# Fitting an antibody to the helices of a Sel1 repeat protein

The antibody in this study covers a largely helical patch of a Sel1 repeat family protein from Plectus sambesii. The patch combines nonpolar side chains with a polar edge of glutamines and charged residues. All structures and binding effects here come from computation, and none has been checked by experiment.

Target sequence: MYGMGKGVPQSDEEAVKWSRKAAEQGYAEAQFIMGMMYQEGKGVPQSDEEAVKWYKKAAGQGLAEAQANLGVMYQNGQGVPRSDEEAVKWYKKAAGQGLAEAQAYLALINMEKPGDQ

Starting antibody Fv: VH: QVHLVQSGSELKKPGASVKVSCKASGYSITNLLFKWVRQAPGQGLEWMGWINLKYSLIAYAQGFTGRFVFSLDTSVDTAFLEISSLKTEDTGIYYCATSYRVSDSSSGSTSKTVEVWGRGTLVTVSS VL: QSVLTQPPSASGTPGQSVNISCSGSSSIIRSLRIYWYQQLPGTAPKLLIYRNGERPSGVPDRFSGSKSDTSASLAISGLRSEDEADYYCATIEYFKLRELFGGGTKLTVL

Folding the sequences together gives this model.
């Protein structure tokens, strides 16, 4: 549970405050957490656009979880125009790092193209 | 186009096992994402899980771990659902399904989804 | 309890329009693609609407889908007696690797 340090936050708003500081310093895990907080509206007003901005930063630093989540945002058209091509690109990067969720996401997107070689 | 043919109805006693088959024709099952869906009598649709060989995905819904096992046999292009230690509450219709997209510029999009369901297999579990 | 909530029944008369709602949290309805299935009595479900409002080949355009932040809607215009069926909304929660079905709505055509 990132965003909780030794002075454990009492609320989602305090967790966001701590996570934002680390994310602004460039820590990819904190950037990923900020993306999730915006996506769910936990401690901040919900915003897919803001979630994508943070996921892009963490994914650009190579964080596999952020790459996978960015792929889902493209697949659903959340905060970005929908693009299965972009989704697959990001899923492949995360799967190439061994992230099992990204393999599952590739399986699910392939459901829409059986027999594709 | 994909066609799914499911095995016939089963009548079982509690404690027995059953293996439902779902044979695909028209495509190799290596690339297909199968899902299994249960429908108890008079009830709605219940997602049981997914299986896909190409990406090594096997996912079970909560409540379908343990006694429910999905498998694939590429030599006969068939997906299987095995239920062990059957309970009367397992009574229902068990569907297999998969989906795929085809190109279609006439719709205002680059593709359309085709989803194929088997007819369902009734499994009745009673004393 | 279903994460996607549908009214258990709906009704209409031939030629009219009917809407079937599918409610859920904003994180689900706003964020995820919503599918609709038609299940005629004694038959397997049939995909009716995918990606919120797209139709598979063979589904007439009198079936349409839309959504807002917390609700999706299936609209059926020009209602016919053959539309009497159960209708389910559904989605895939990619982040949780699961598929969700609504509880279903039995449509009666009077």
């Amino acid at each position: 549970m990132y965003g909780m340090g030794k002075g454990v936050p009492q609320s989602d708003e305090e967790a966001v405050k701590w996570s934002r500081k680390a994310a602004e310093q460039g820590y990819a895990e904190a950037q990923f957490i900020m993306g999730m907080m915006y996506q769910e509206g936990k401690g901040v007003p919900q915003s897919d656009e803001e979630a994508v901005k943070w996921y892009k930063k963490a994914a650009g630093q190579g964080l596999a979880e952020a790459q996978a989540n960015l792929g889902v945002m493209y697949q659903n058209g959340q905060g970005v125009p929908r693009s299965d091509e972009e989704a697959v690109k990001w899923y492949k990067k995360a799967a190439g790092q061994g992230l099992a969720e990204a393999q599952a996401y590739l399986a699910l997107i392939n459901m829409e193209k059986p027999g594709d070689q | 186009q994909v066609h799914l043919v499911q095995s016939g109805s089963e009548l079982k006693k509690p404690g027995a096992s059953v293996k439902v088959s779902c044979k695909a024709s028209g495509y190799s099952i290596t690339n297909l994402l199968f899902k299994w869906v249960r429908q108890a009598p008079g009830q709605g649709l219940e997602w049981m899980g997914w299986i896909n060989l190409k990406y090594s995905l096997i996912a079970y819904a909560q409540g379908f771990t343990g006694r429910f096992v999905f498998s694939l046999d590429t030599s006969v292009d068939t997906a299987f659902l095995e239920i062990s230690s059957l309970k009367t509450e397992d009574t229902g219709i068990y569907y297999c399904a998969t989906s795929y997209r085809v190109s279609d510029s006439s719709s205002g999009s680059t593709s359309k989804t085709v989803e194929v369901w088997g007819r369902g297999t009734l499994v009745t579990v009673s004393s | 309890q279903s994460v996607l909530t549908q009214p258990p029944s709906a009704s209409g008369t031939p030629g009219q329009s009917v809407n079937i709602s599918c409610s859920g949290s904003s994180s689900i309805i706003r964020s995820l693609r919503i599918y609709w299935y038609q299940q005629l009595p004694g038959t397997a479900p049939k995909l009716l609407i995918y990606r919120n409002g797209e139709r598979p080949s063979g589904v007439p355009d009198r079936f349409s889908g839309s959504k807002s932040d917390t609700s999706a809607s299936l609209a059926i215009s020009g209602l016919r007696s053959e539309d009497e069926a159960d209708y389910y909304c559904a989605t895939i929660e990619y982040f949780k690797l699961r598929e969700l079905f609504g509880g279903g709505t039995k449509l009666t055509v009077l």

H: and L: mark the heavy and light chains, numbered sequentially rather than by an antibody scheme. Unprefixed residues belong to the target. Each mutant is made from and compared with the reference, the best design so far.

## 1. L:Arg51→Lys + L:Phe95→Leu + L:Leu97→Phe

L:Arg51 forms a salt bridge with Asp84, near the like-charged Arg82. In CDR-L3, L:Phe95 rests against Gln39, Asn69 and Val72, and L:Leu97 against Ala104 and Tyr105.

Predicted affinity decreases sharply. The mutant cannot be placed reliably on the target, so the cause is open, though even conservative replacements change shape and reach.

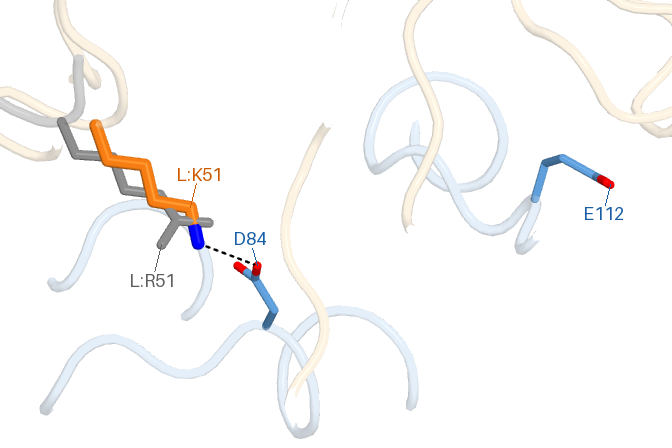
L:Arg51→Lys near Asp84 and Glu112, with the old side chain in gray, the new in orange and target residues in blue. Each close-up shows one of several predicted models, with close polar atoms joined by dashes; only those that persist from model to model count as bonds in the text.

## 2. H:Tyr27→Ala + L:Ser31→Asn + L:Tyr94→Gln

H:Tyr27 touches Pro114, and L:Ser31 hydrogen-bonds to Gln78. L:Tyr94 lies among Val72, Gln75, Tyr105 and Leu108, hydrogen-bonding to Gln75 and, through its backbone, to Tyr105.

The modelled interaction gets weaker. H:Ala27 loses Pro114, L:Asn31 trades the Gln78 bond for one from its backbone to Asn76, and L:Gln94 keeps only Tyr105. Losing the broad aromatic surface at L:94 probably contributes.

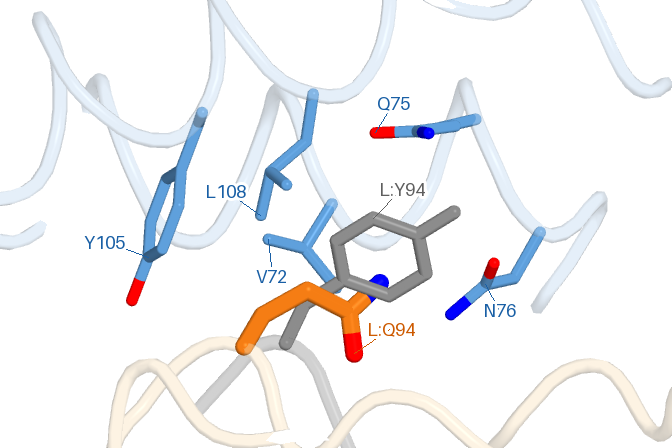
L:Tyr94→Gln among Val72, Gln75, Tyr105 and Leu108.

## 3. H:Leu33→Asp + H:Lys54→Gly + L:Leu32→Ile

H:Leu33 nestles against Leu108 and Met111. H:Lys54 has no lasting contact, and L:Leu32 just brushes Asn76 and Gln78.

The combination is predicted to impair binding severely, and no dependable complex emerges. One plausible cost is stripping water from a carboxylate to set it against nonpolar side chains.

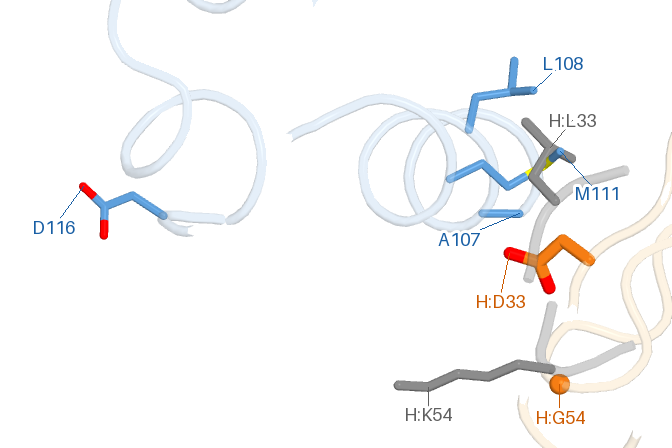
H:Leu33→Asp and H:Lys54→Gly, shown with Ala107, Leu108 and Met111.

## 4. H:Asn31→His + H:Trp50→Leu + H:Ser99→Trp

H:Trp50 leans on Leu108, H:Ser99 grazes Met111, and H:Asn31 has no regular partner.

Predicted affinity falls steeply, leaving the binding orientation uncertain. Shrinking H:50 could leave a gap while enlarging H:99 could cause crowding, but these effects cannot be separated.

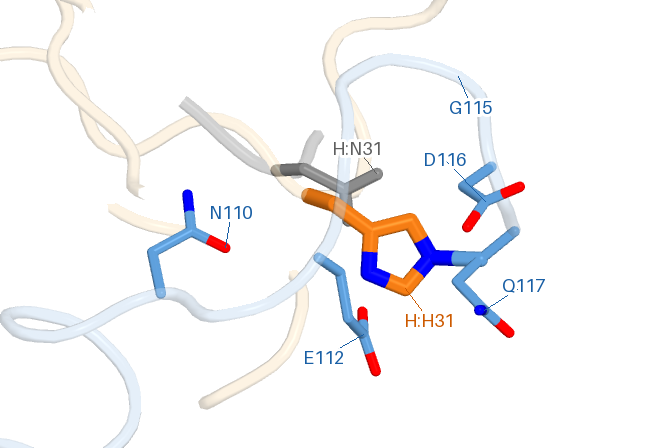
H:Asn31→His, shown with Asn110, Glu112 and Asp116.

## 5. H:Thr113→Ser + L:Phe95→Met + L:Leu97→Ile

H:Thr113, in CDR-H3, does not consistently reach the target. L:Phe95 covers Gln39, Asn69 and Val72, while L:Leu97 meets Ala104 and Tyr105.

Predicted affinity increases, and this mutant becomes the reference. H:Ser113 hydrogen-bonds to the backbone of Met111 and Lys113. L:Met95 keeps the old partners, and L:Ile97 adds Glu101.

The antibody also shifts. L:Tyr35 gains a hydrogen bond to Glu112, and L:Tyr94 bonds to the backbone of Leu108 and Ile109, while H:Tyr27 and H:Leu32 leave Pro114. The benefit may come from this reseating as much as from any one side chain.

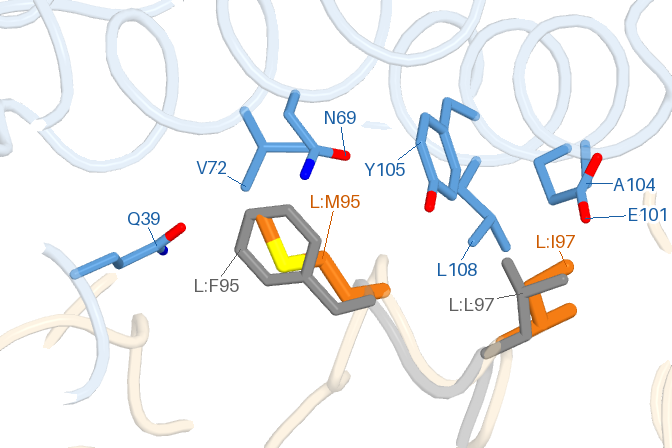
L:Phe95→Met and L:Leu97→Ile beside Gln39, Val72, Glu101, Ala104 and Tyr105.

## 6. H:Ser56→Pro + H:Ser99→Arg + L:Arg33→Tyr

L:Arg33 forms salt bridges with Asp84 and Glu112, despite lying against Arg82. H:Ser99 skims Met111, and H:Ser56 has no stable contact.

These replacements are predicted to impair binding. H:Arg99 settles against Met111 and H:Pro56 brushes Gln103. L:Tyr33 hydrogen-bonds to Arg82 but gives up the salt bridges, suggesting that pairing with the acids matters more than relieving repulsion.

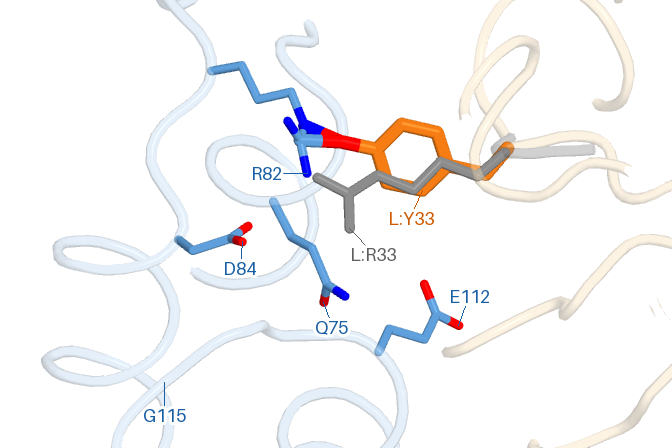
L:Arg33→Tyr near Arg82, Asp84 and Glu112.

## 7. H:Ser99→Leu + L:Met95→Leu + L:Ile97→Tyr

H:Ser99 sits at the fringe of Met111. L:Met95 contacts Gln39, Asn69 and Val72, and L:Ile97 contacts Glu101, Ala104 and Tyr105.

The modelled interaction gets much weaker, with no trustworthy placement. As in the first mutant, leucine at L:95 accompanies an aromatic at L:97. That pairing may fit the helices poorly, although neither replacement appears alone.

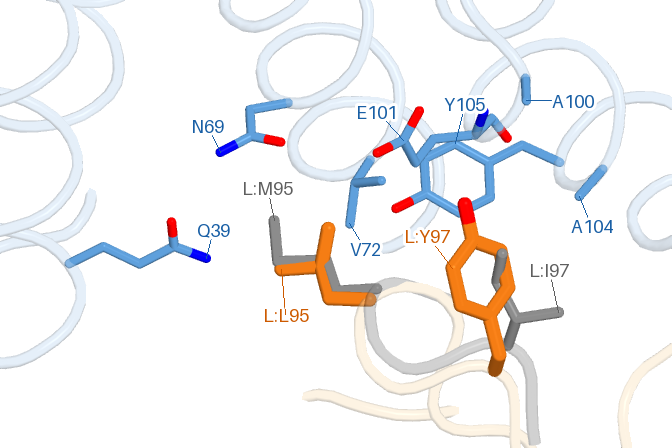
L:Met95→Leu and L:Ile97→Tyr, shown with Asn69, Val72, Ala104 and Tyr105.

## 8. H:Leu57→Tyr + H:Tyr100→Glu + L:Ile92→Lys

H:Leu57 rests on Ala104, L:Ile92 lightly touches Leu108 and Glu112, and H:Tyr100 has no persistent contact.

A large decrease in predicted affinity follows, and the complex is too uncertain to inspect. Tyrosine may be too bulky against Ala104, or the new charges may disturb the antibody's loops.

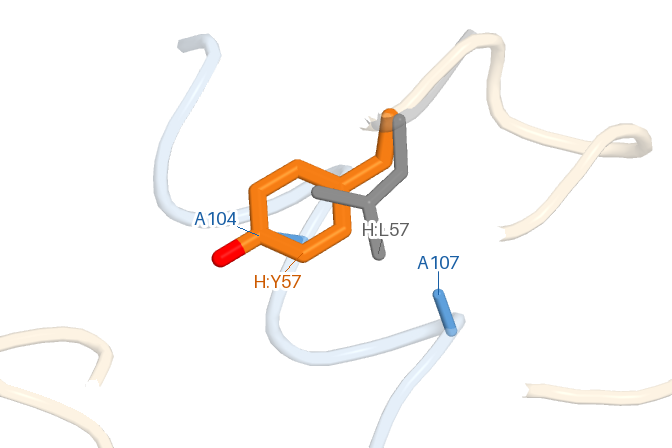
H:Leu57→Tyr beside Ala104 and Ala107.

## 9. H:Asn52→Leu + H:Tyr55→Met + H:Ser113→Gln

In CDR-H2, H:Asn52 touches Ala107, while H:Tyr55 covers Leu106 and Ala107 and hydrogen-bonds to Asn110. H:Ser113 bonds to the backbone of Met111 and Lys113.

Binding is predicted to suffer badly, and the antibody finds no convincing position. Methionine cannot reproduce tyrosine's ring and hydroxyl, and glutamine may be too long for serine's bonds.

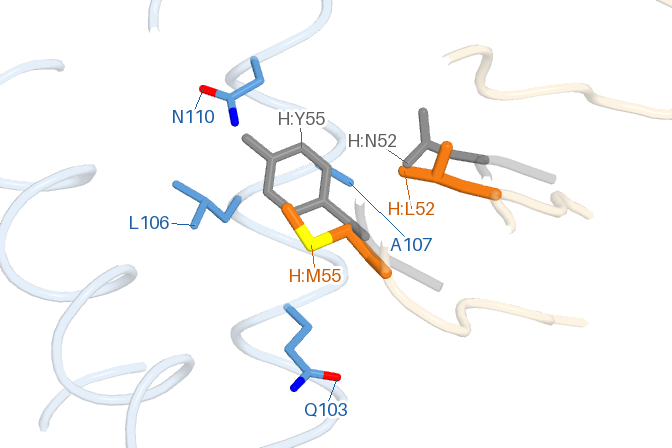
H:Tyr55→Met and H:Asn52→Leu near Leu106, Ala107 and Asn110.

## 10. H:Leu33→Tyr + H:Tyr55→His + L:Ile97→Thr

H:Leu33 contacts Met111, H:Tyr55 spans Leu106, Ala107 and Asn110, and L:Ile97 meets Glu101, Ala104 and Tyr105.

Predicted affinity drops greatly, without a reliable structure to explain why. Histidine and threonine offer less nonpolar surface than the residues they replace, which could loosen the fit along this helix.

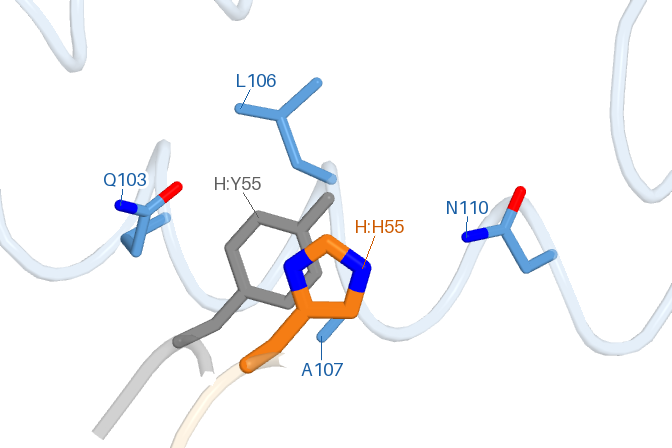
H:Tyr55→His near Leu106, Ala107 and Asn110.

## 11. H:Tyr55→Ser + H:Ser113→Asp + L:Ser31→His

H:Tyr55 hydrogen-bonds to Asn110 beside Leu106 and Ala107. H:Ser113 bonds to the backbone of Met111 and Lys113, and L:Ser31 to Gln78.

The modelled interaction weakens. H:Ser55 reaches only Gln103, and H:Asp113 disengages. L:His31 still touches Gln78 and bonds to Arg82 through its backbone, apparently too little to offset the heavy chain's losses.

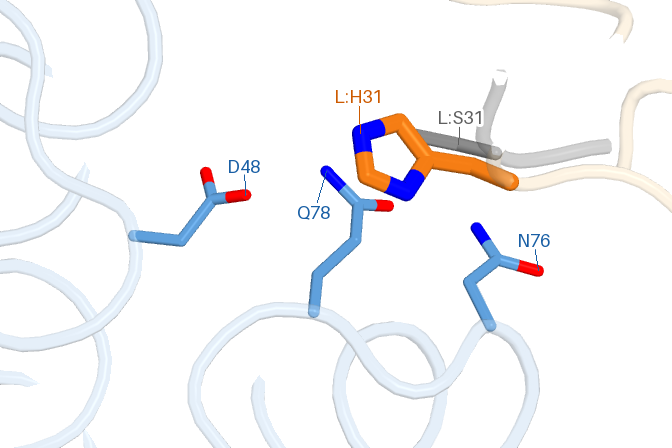
L:Ser31→His, shown with Asp48, Asn76 and Gln78.

## 12. H:Tyr100→Val + L:Ser31→Asp + L:Tyr94→Leu

L:Tyr94, set against Tyr105, hydrogen-bonds to Gln75, Glu112 and the backbone of Leu108 and Ile109. L:Ser31 bonds to Gln78, while H:Tyr100 has no steady partner.

Predicted affinity decreases. L:Leu94 fits against Val72, Gln75, Tyr105 and Leu108 but makes no hydrogen bonds, and L:Asp31 brings negative charge near Asp48. Either could hurt. H:Val100 remains unengaged.

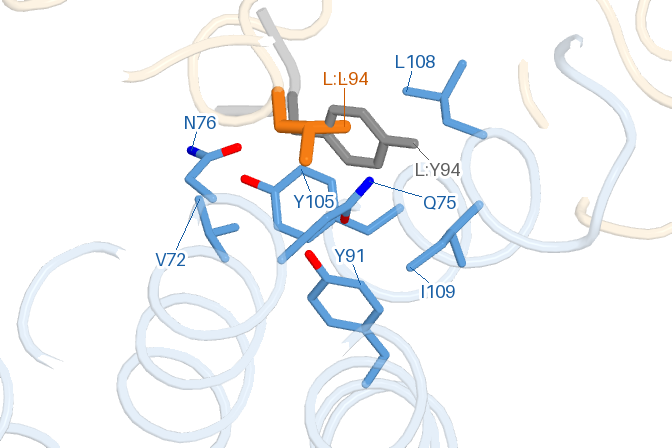
L:Tyr94→Leu among Val72, Gln75, Tyr105 and Leu108.

## 13. H:Tyr55→Ala + H:Ser111→Asn + L:Ser31→Ala

H:Tyr55 engages Leu106, Ala107 and Asn110, H:Ser111 grazes Pro114, and L:Ser31 hydrogen-bonds to Gln78.

This mutant is predicted to bind less tightly. H:Ala55 touches only Gln103, L:Ala31 meets Gln78 without the bond, and H:Asn111 merely skims Pro114, Gly115 and Asp116. Every replacement tried at H:55 has accompanied a loss, suggesting that tyrosine suits this site.

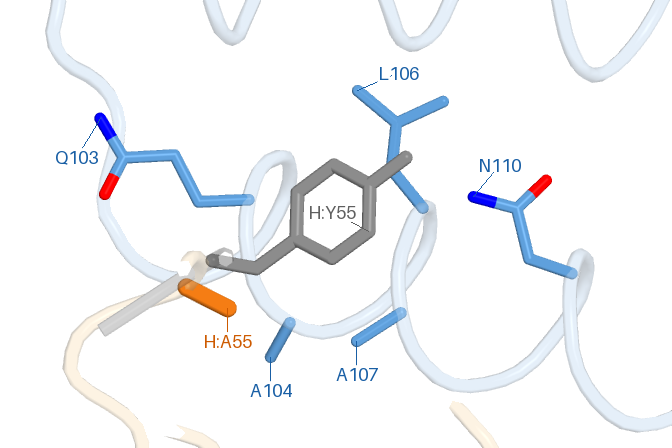
H:Tyr55→Ala near Gln103, Leu106, Ala107 and Asn110.

## 14. H:Asn31→Asp + H:Val102→Ser + L:Ser31→Tyr

Neither H:Asn31 nor H:Val102 holds a lasting contact. L:Ser31, in CDR-L1, lies against Gln78 and hydrogen-bonds to it.

The modelled interaction gets stronger, so all three replacements enter the reference. L:Tyr31 spreads across Asn76 and Gln78, and its backbone bonds to Arg82. Histidine made that bond too, so the wider coverage may be what helps. H:Asp31 and H:Ser102 make no steady contacts, but could act indirectly.

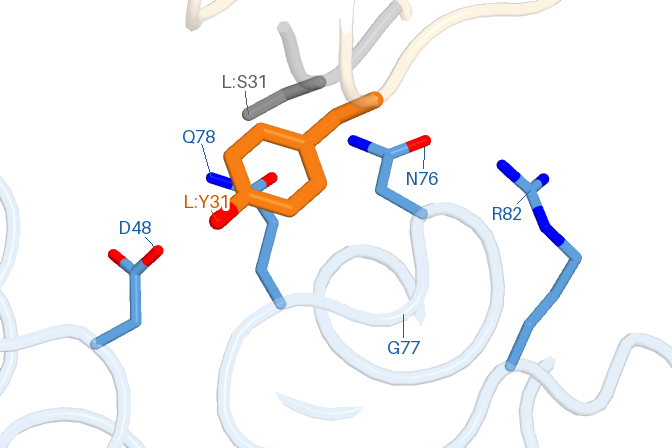
L:Ser31→Tyr beside Asn76, Gln78 and Arg82.

## 15. L:Tyr31→Arg + L:Tyr94→Phe + L:Met95→Phe

L:Tyr31 meets Asn76, Gln78 and Arg82. L:Tyr94 bonds to Gln75, Glu112 and the backbone of Leu108 and Ile109, while L:Met95 now touches only Val72.

The changes are predicted to impair binding. L:Arg31 gains a salt bridge with Asp48, and L:Phe95 reaches Gln39 and Asn69. L:Phe94 is well surrounded but lacks tyrosine's side-chain hydrogen bonds, and H:Tyr55 loses its bond to Asn110. Those losses may outweigh the added contacts.

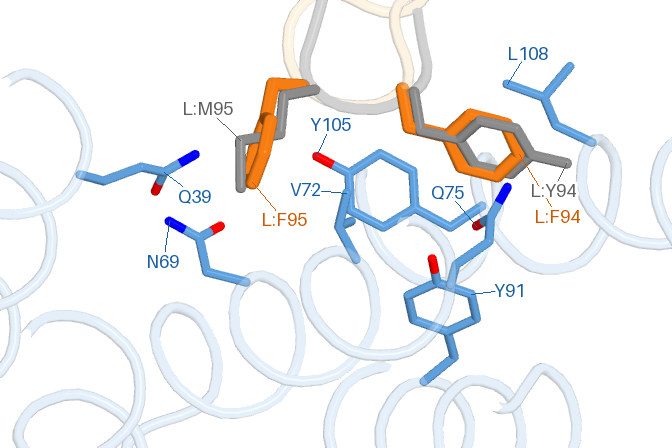
L:Tyr94→Phe and L:Met95→Phe, shown with Gln39, Val72, Gln75, Tyr105 and Leu108.

## What this target wants from a binder

Mutant 14 is the best design, carrying H:Asn31→Asp + H:Val102→Ser + H:Thr113→Ser + L:Ser31→Tyr + L:Phe95→Met + L:Leu97→Ile. Its predicted binding is far stronger than that of the starting antibody, with moderate confidence in the modelled interface.

Final sequence: VH: QVHLVQSGSELKKPGASVKVSCKASGYSITDLLFKWVRQAPGQGLEWMGWINLKYSLIAYAQGFTGRFVFSLDTSVDTAFLEISSLKTEDTGIYYCATSYRSSDSSSGSTSKSVEVWGRGTLVTVSS VL: QSVLTQPPSASGTPGQSVNISCSGSSSIIRYLRIYWYQQLPGTAPKLLIYRNGERPSGVPDRFSGSKSDTSASLAISGLRSEDEADYYCATIEYMKIRELFGGGTKLTVL

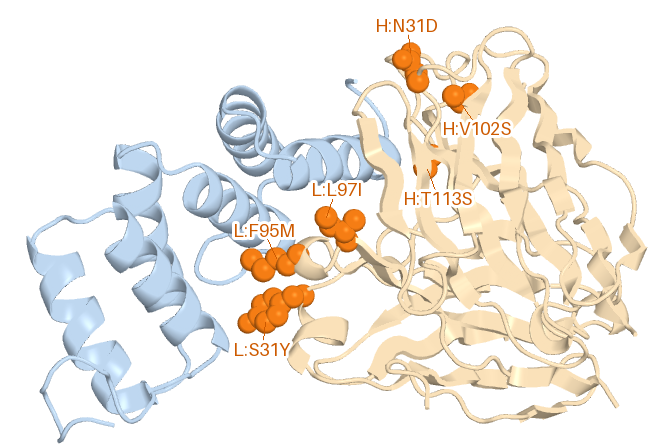
The final complex, with the target in pale blue, the antibody in pale orange and side chains that differ from the start as orange spheres.

The predictions favor tyrosines that combine a broad ring with hydrogen bonding: L:Tyr94 among Gln75, Tyr105, Leu108, Ile109 and Glu112, and H:Tyr55 across Leu106, Ala107 and Asn110. L:Tyr31 covers Asn76 and Gln78, while L:Tyr35 bonds to Glu112. A positive charge at L:33 suits Asp84 and Glu112.

Around these, the models prefer well-fitted nonpolar side chains: H:Leu33 at Met111, H:Trp50 at Leu108, H:Leu57 and L:Ile97 at Ala104, and L:Met95 at Val72. Small serines remain at H:99 and H:113.

The predictions argue against replacing the tyrosines at L:94 and H:55, removing the charge at L:33, putting acids beside Asp48 or the Leu108–Met111 patch, and adding aromatic bulk against Ala104. Because every mutant combines replacements, these preferences remain inferences.